# Mutations in a minibinder against an Fe-S protein from Thermoprotei

The target was Fe-S-cluster-containing hydrogenase components 1 from Thermoprotei, possibly a single domain of it.

Target sequence: MRPVFVIDVNKCVGCRACVAACIIEHGQVFTAARPSNRGKPQTVKLRTWVEWREENNGKPSRKFVSSLCYHCEDTPCQRVCPTGATYKTPEGVVLVDKDLCIGCGYCIIACPYGSRYRPEPHEWHEAENKPLVKEVEPTTQYGGVLFKPPVPNKWAFRTDAVDKCTFCYHRYKGDGKLWTPACVEVCPTGSRTFGDLDNPNDPVADLVRRGVAKLARPDLKTGGRVYYVGL

Starting binder, 86 residues: NKELLRRLDLVKKYEEEIFSKYSDFDEEELDLMEKKLNEYIEKSPLSEKEKKEFKKELKEAMKIEPKLKKQVALNKVLRKVIRKLN

The two are predicted to dock like this:
Amino acid sequence: MRPVFVIDVNKCVGCRACVAACIIEHGQVFTAARPSNRGKPQTVKLRTWVEWREENNGKPSRKFVSSLCYHCEDTPCQRVCPTGATYKTPEGVVLVDKDLCIGCGYCIIACPYGSRYRPEPHEWHEAENKPLVKEVEPTTQYGGVLFKPPVPNKWAFRTDAVDKCTFCYHRYKGDGKLWTPACVEVCPTGSRTFGDLDNPNDPVADLVRRGVAKLARPDLKTGGRVYYVGL
Amino acid sequence: NKELLRRLDLVKKYEEEIFSKYSDFDEEELDLMEKKLNEYIEKSPLSEKEKKEFKKELKEAMKIEPKLKKQVALNKVLRKVIRKLN
């Protein structure tokens, strides 16, 4: 199974439900992110974010462009990791084993997309160690699920390690069946979709095979599992 | 879809607190969101009466201040549209 993420920028309305769902799913205490920098890359202290751009390929275009780690096939962050904490699953998902991560930040420098960040430890501790989403009881379902039941500690949000999107790999049951990331599940307009490149009947994967969905930066030669329609 | 609606209800519960830490929304970004929401409503399978009513709600949401509250109000309109479609 080869998961692929497709973002249709024409369907995104900028609601940021995807950002909120990601924070809730992973129990993230977030630090100040760079807010609206129009169309410019920025260092982001989130696993997923939404930007907006005034231009596309030198032409006027005002669109919301949501983003997350591209889960590269040629993986710069893995190559610079001194402990092997950055690794790739059999499905091609790029993960950080936070039990091995020493927090050196080399992968932050190496990532050409700014998709990795180091949480601010002082904000976690000095904010009296309060999660942003407090008083929500852990459940195995719907509401209130924080970092405890669905996410193994090694992939969870932690302030002692580098953090990034995991494609919600903790939702994969190891049974060869495609799962749904929290940000896809919540997307009200269908801008975010998730598919399996090994399934010939998957309509999301078909957008990639037909070249309708394209990598954002093919010039950087990293490959990846995140593709865009209408970028 | 019941799962989409359940997840949107969870987001509704926490979104204002999350966004207060996330973003300093600007007016141009919120104007773009209004434009995109109008386009979404117009292309939807809603009746013409429903489209007119939601576009009116959207216009009222754009009057709300400050910008954080405006974003939350726009999301409220979006969630109502999604509930009507499901």

The site on the target comprised a loop from Cys12 to Arg16, a nonpolar helical face from Ala17 to Ile24, strands bearing Trp52 and Phe64, and a stretch from Glu185 to Thr189. All structures and effects on binding were computed, not measured. Each mutant was made from, and compared with, the best design so far, called the baseline.

1. L32Q replaced a leucine in binder helix 2 that lay against target Trp52, Arg62, Lys63 and Phe64. A loss was predicted. Glutamine kept only the aromatic partners, and its polar amide probably suited this patch less well.

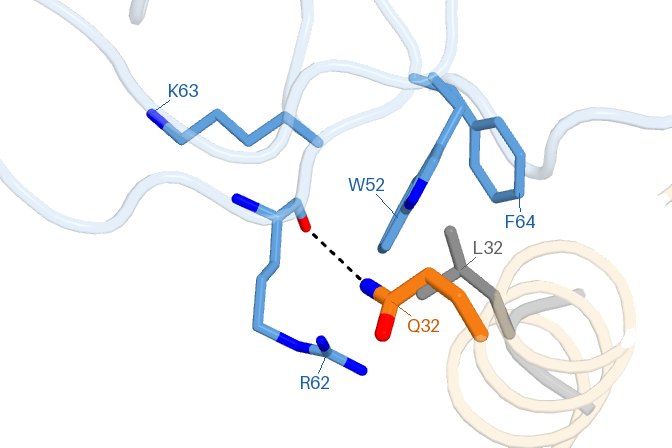
L32Q beside target Trp52 and Phe64, with the old side chain gray, the new one orange and target residues blue. Dashes in these pictures mark polar contacts in a single prediction; the discussion ignores those that don't recur across predictions.

2. D9M/N75R changed an aspartate with no steady target contact and a helix 4 asparagine hydrogen-bonded to the backbone of target Cys15. The predicted loss was large. Arginine kept that bond, while helix 1 lost contacts with target Ala17 and Phe30. Neither mutation could be singled out as the cause.

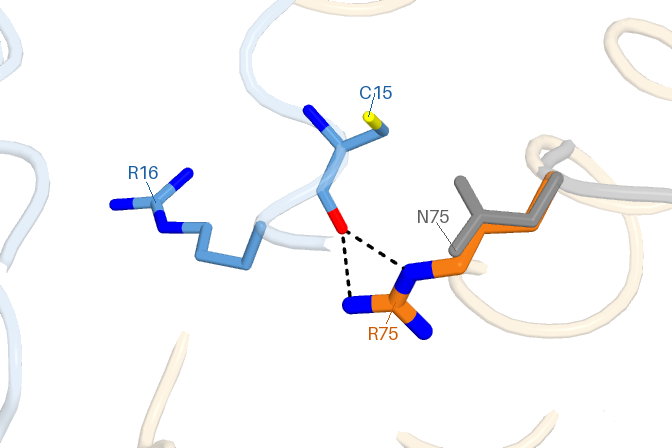
N75R beside target Cys15 and Arg16.

3. L10K/E17D altered helix 1, where the leucine grazed target Ile24, Gly143 and Gly144 and the glutamate rested on target Leu132. The pair gave a predicted loss. Lysine still brushed Ile24, but aspartate left Leu132 and only skimmed target Tyr142. Shorter reach or the added positive charge may have been responsible.

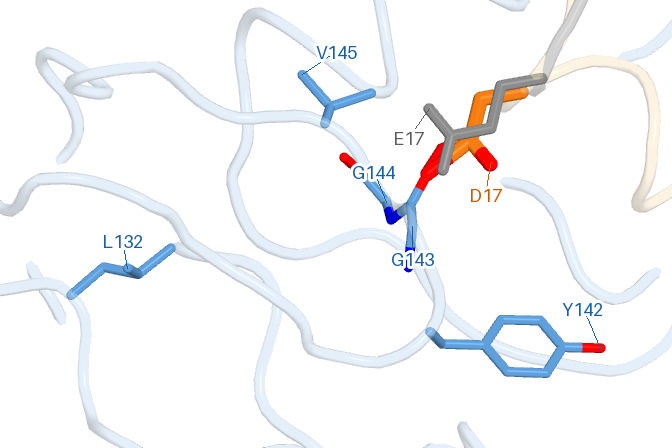
E17D with target Leu132 and Tyr142.

4. R6K exchanged a helix 1 arginine in marginal contact with target Tyr142. A predicted gain made this mutant the baseline. Lysine had no steady partner, but binder Leu4 now met target Pro188 and binder Tyr22 met target Ile23, suggesting an indirect benefit from how the helix was seated.

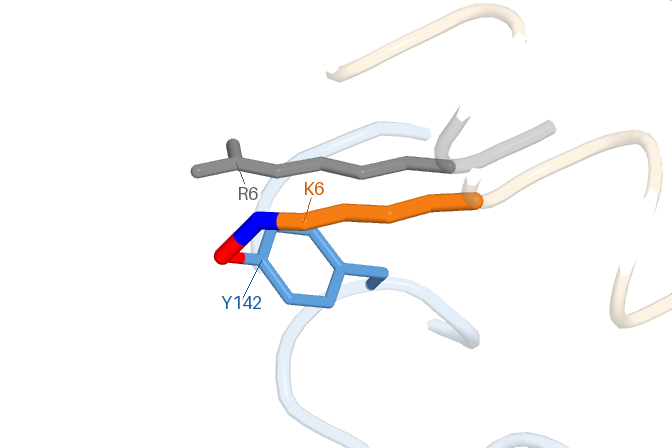
R6K with target Tyr142.

5. Y14R/L32F replaced the helix 1 tyrosine on target Ile24 and Val136, along with the leucine on the target's strands. The result was a predicted loss. Arginine touched target Ile24 and Tyr142, and phenylalanine retained all the leucine's partners, so the contacts offered no clear explanation.

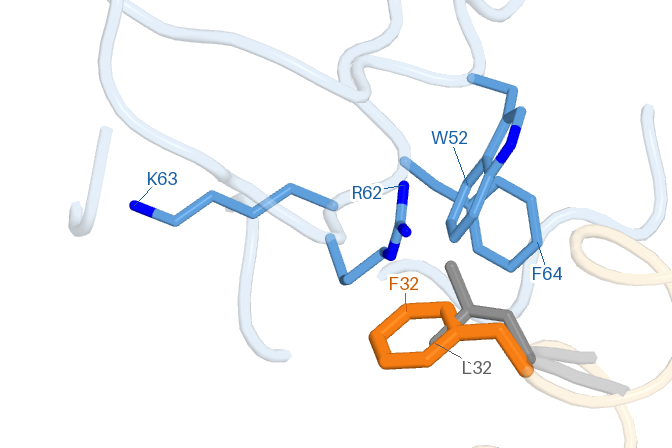
L32F with target Trp52, Arg62, Lys63 and Phe64.

6. S23M/L37I changed a loop serine that grazed target Arg16 and a helix 2 leucine on target Val13. Both mutations entered the baseline after a predicted gain. Methionine packed against Arg16, isoleucine stayed on Val13, and binder Gln71 gained a hydrogen bond to the backbone of target Cys15. Fuller cover of Arg16 may have helped, although neither mutation was tested alone.

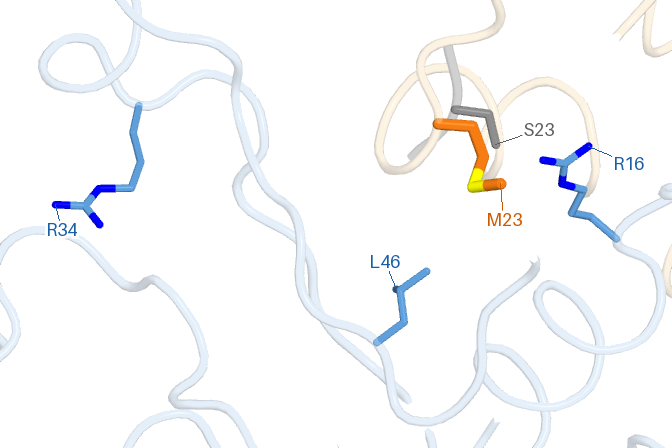
S23M with target Arg16, Arg34 and Leu46.

7. Y22I/Q71F replaced two residues hydrogen-bonded to the target backbone, the helix 1 tyrosine at Phe30 and the helix 4 glutamine at Cys15. The tyrosine also lay against target Ile23, Phe30, Val44 and Leu46. A gain was predicted, and the pair was carried forward. Isoleucine kept Phe30 and Leu46, the new phenylalanine covered target Cys15 and Arg16, and binder Phe19 picked up target Val19 and Ala20. Nonpolar packing from the pair apparently outweighed the lost bonds.

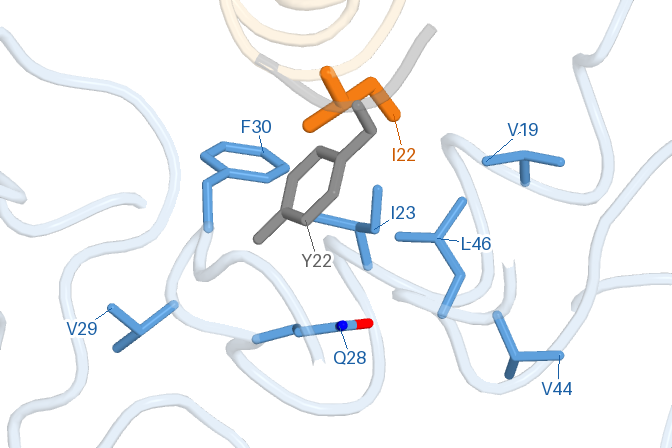
Y22I with target Ile23, Phe30, Val44 and Leu46.

8. L10I swapped a helix 1 leucine, by then resting on target Ile24, for its isomer. The prediction was essentially unchanged, and the baseline stood. Isoleucine also met Ile24, which seemed to accept either branching pattern.

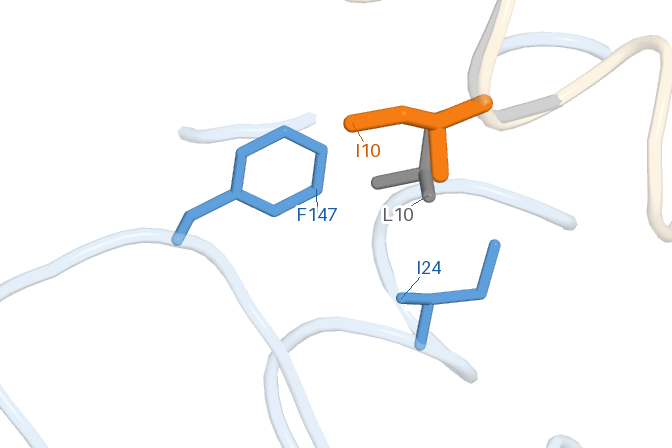
L10I with target Ile24 and Phe147, the old binder laid onto the new pose.

9. E29L/K36W removed two charges from helix 2. The glutamate had formed a salt bridge with target Arg16 and touched target Trp52, while the lysine lay along target Val13 and Phe64. A large predicted loss followed. The mutant could not be placed reliably, so its contacts were unknown; the missing salt bridge and the bulky indole were both plausible causes.

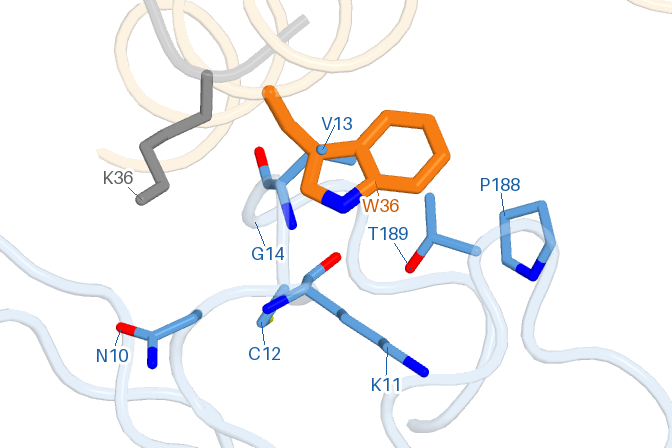
K36W laid onto the earlier pose, near target Asn10, Val13 and Thr189.

10. E29D/M33F shortened the same bridging glutamate and replaced a helix 2 methionine touching target Gly14, Cys15 and Phe64. The predicted loss was again large, and no dependable pose emerged. Aspartate may have fallen short of target Arg16, or a rigid ring may have fitted poorly where flexible methionine had lain.

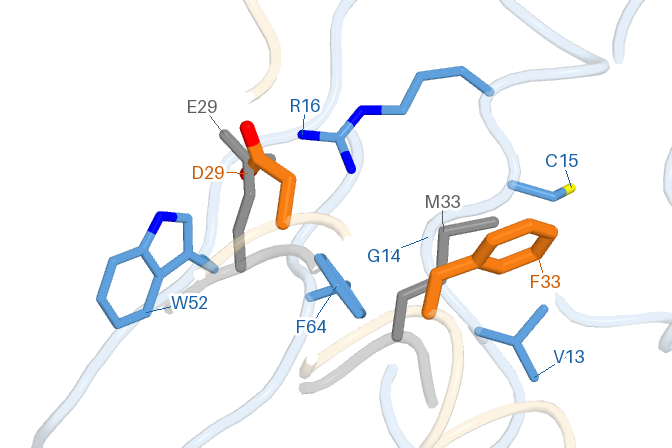
E29D/M33F laid onto the earlier pose, near target Cys15, Arg16, Trp52 and Phe64.

11. F19L/D31S changed the helix 1 phenylalanine spanning target Arg16, Val19 and Ala20, and a helix 2 aspartate that brushed target Arg62. This brought a large predicted loss. Leucine kept only Arg16, serine had no steady partner, and binder Val11 and Ile18 also left Ala20. New contacts with target Leu146 and Phe147 apparently did not offset the thinner packing on the target helix.

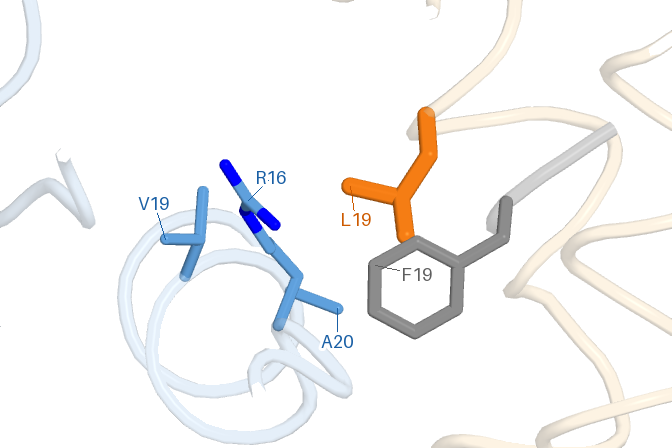
F19L with target Arg16, Val19 and Ala20.

12. R7L replaced a helix 1 arginine that lay on target Glu185 and Val186, forming a salt bridge with the former while close to the like charge of target Arg171. A large loss was predicted. Leucine preserved the local packing but could not pair with Glu185, suggesting that the bridge was worth more than any relief from repulsion.

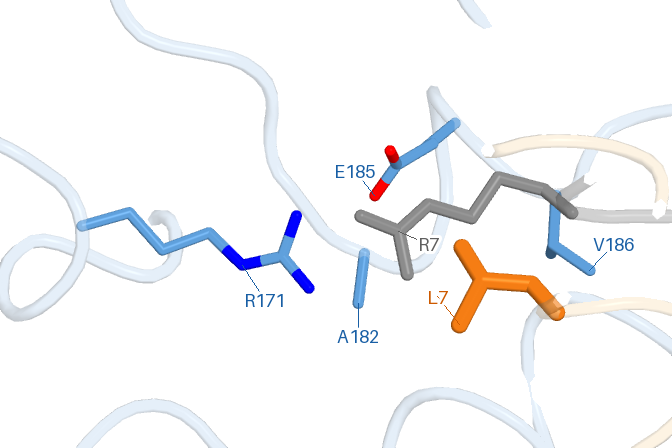
R7L with target Arg171, Glu185 and Val186.

13. L4I/I18V altered two helix 1 residues, the leucine on target Val186 and Pro188 and the isoleucine on target Ala20, Ile23 and Ile24. Together they produced a large predicted loss. Binder Ile4 kept only Pro188, and binder Val18 scarcely reached Ile23. Shape and reach seemed to matter beyond nonpolar character, though the share of each mutation was unresolved.

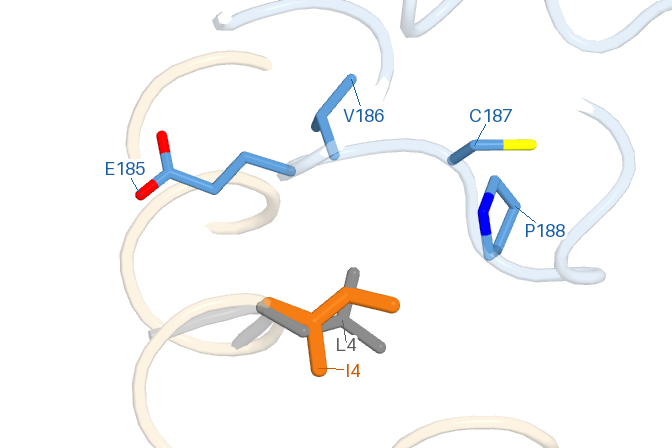
L4I with target Val186 and Pro188, the old binder laid onto the new pose.

14. E3R/L32E reversed the charge of a helix 1 glutamate next to target Glu185 and replaced the leucine on the target's Trp52 and Phe64 patch. The outcome was a large predicted loss. The binder adopted a different pose, with arginine grazing target Leu220 and the new glutamate lacking a steady partner. The cost of burying charge on that patch was a likely contributor, consistent with L32Q.

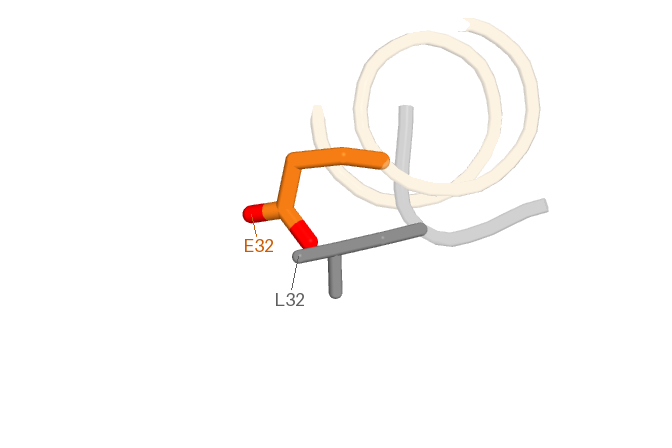
L32E, with the old binder laid onto the new pose.

15. F19L, this time alone, removed the ring lying across target Arg16, Val19 and Ala20. It sufficed for a large predicted loss. Leucine again reached only Arg16, supporting the inference that phenylalanine's breadth was needed to cover the adjoining target helix.

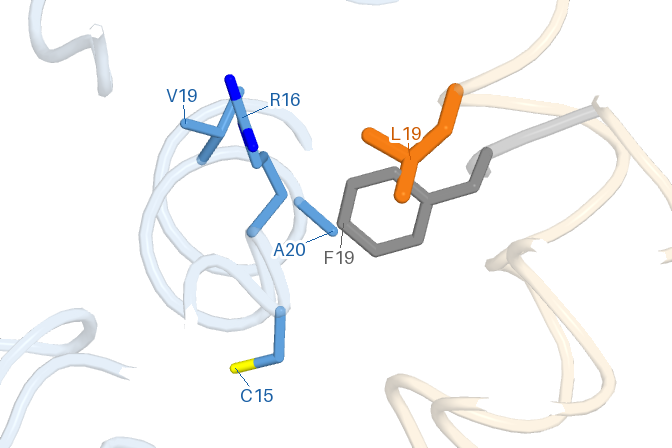
F19L alone, with target Cys15, Arg16, Val19 and Ala20.

16. Y40I replaced the helix 2 tyrosine resting on target Thr189. The predicted loss was large, and the mutant's placement was uncertain. Isoleucine may have lacked the ring's reach, but so modest a contact did not readily explain the size of the effect.

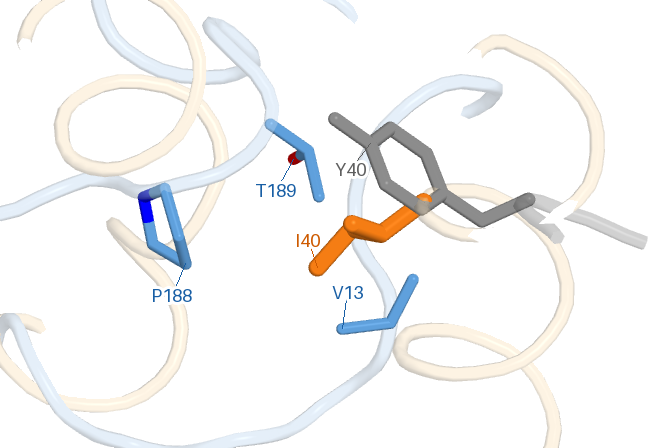
Y40I laid onto the earlier pose, near target Val13, Pro188 and Thr189.

The best design was mutant 7, carrying R6K/Y22I/S23M/L37I/Q71F. It showed a large predicted gain over the start and a confidently modelled interface.

Final sequence: NKELLKRLDLVKKYEEEIFSKIMDFDEEELDLMEKKINEYIEKSPLSEKEKKEFKKELKEAMKIEPKLKKFVALNKVLRKVIRKLN

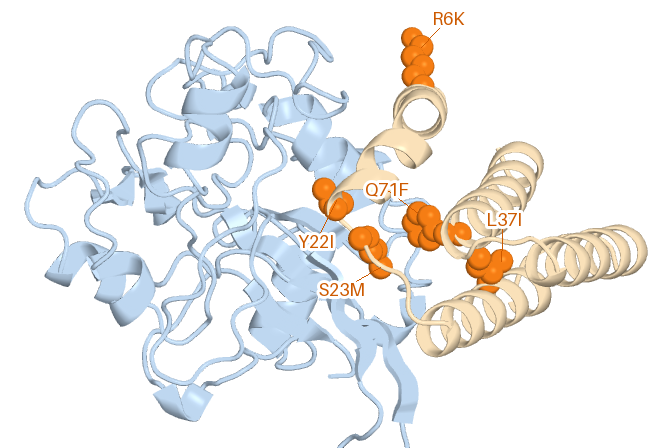
The final complex, with the target pale blue, the binder pale orange and side chains that differ from the start as orange spheres.

The predictions favored closely fitted nonpolar side chains on the binder: aromatic Phe19 across target Arg16, Val19 and Ala20, aliphatic Leu32 on target Trp52 and Phe64, and the ring of Tyr40 by target Thr189. They also favored a positive binder Arg7 opposite target Glu185, and lysine over arginine at peripheral binder position 6.

Paired mutations gave less certain support for nonpolar Ile22, Met23, Ile37 and Phe71 in the binder, and for retaining its Leu4, Ile18, flexible Met33, compact Asn75 and salt-bridging Glu29. The predictions disfavored polar or charged residues at binder position 32, smaller side chains against the target's nonpolar helix, and mutants that removed a salt bridge to target Glu185 or Arg16.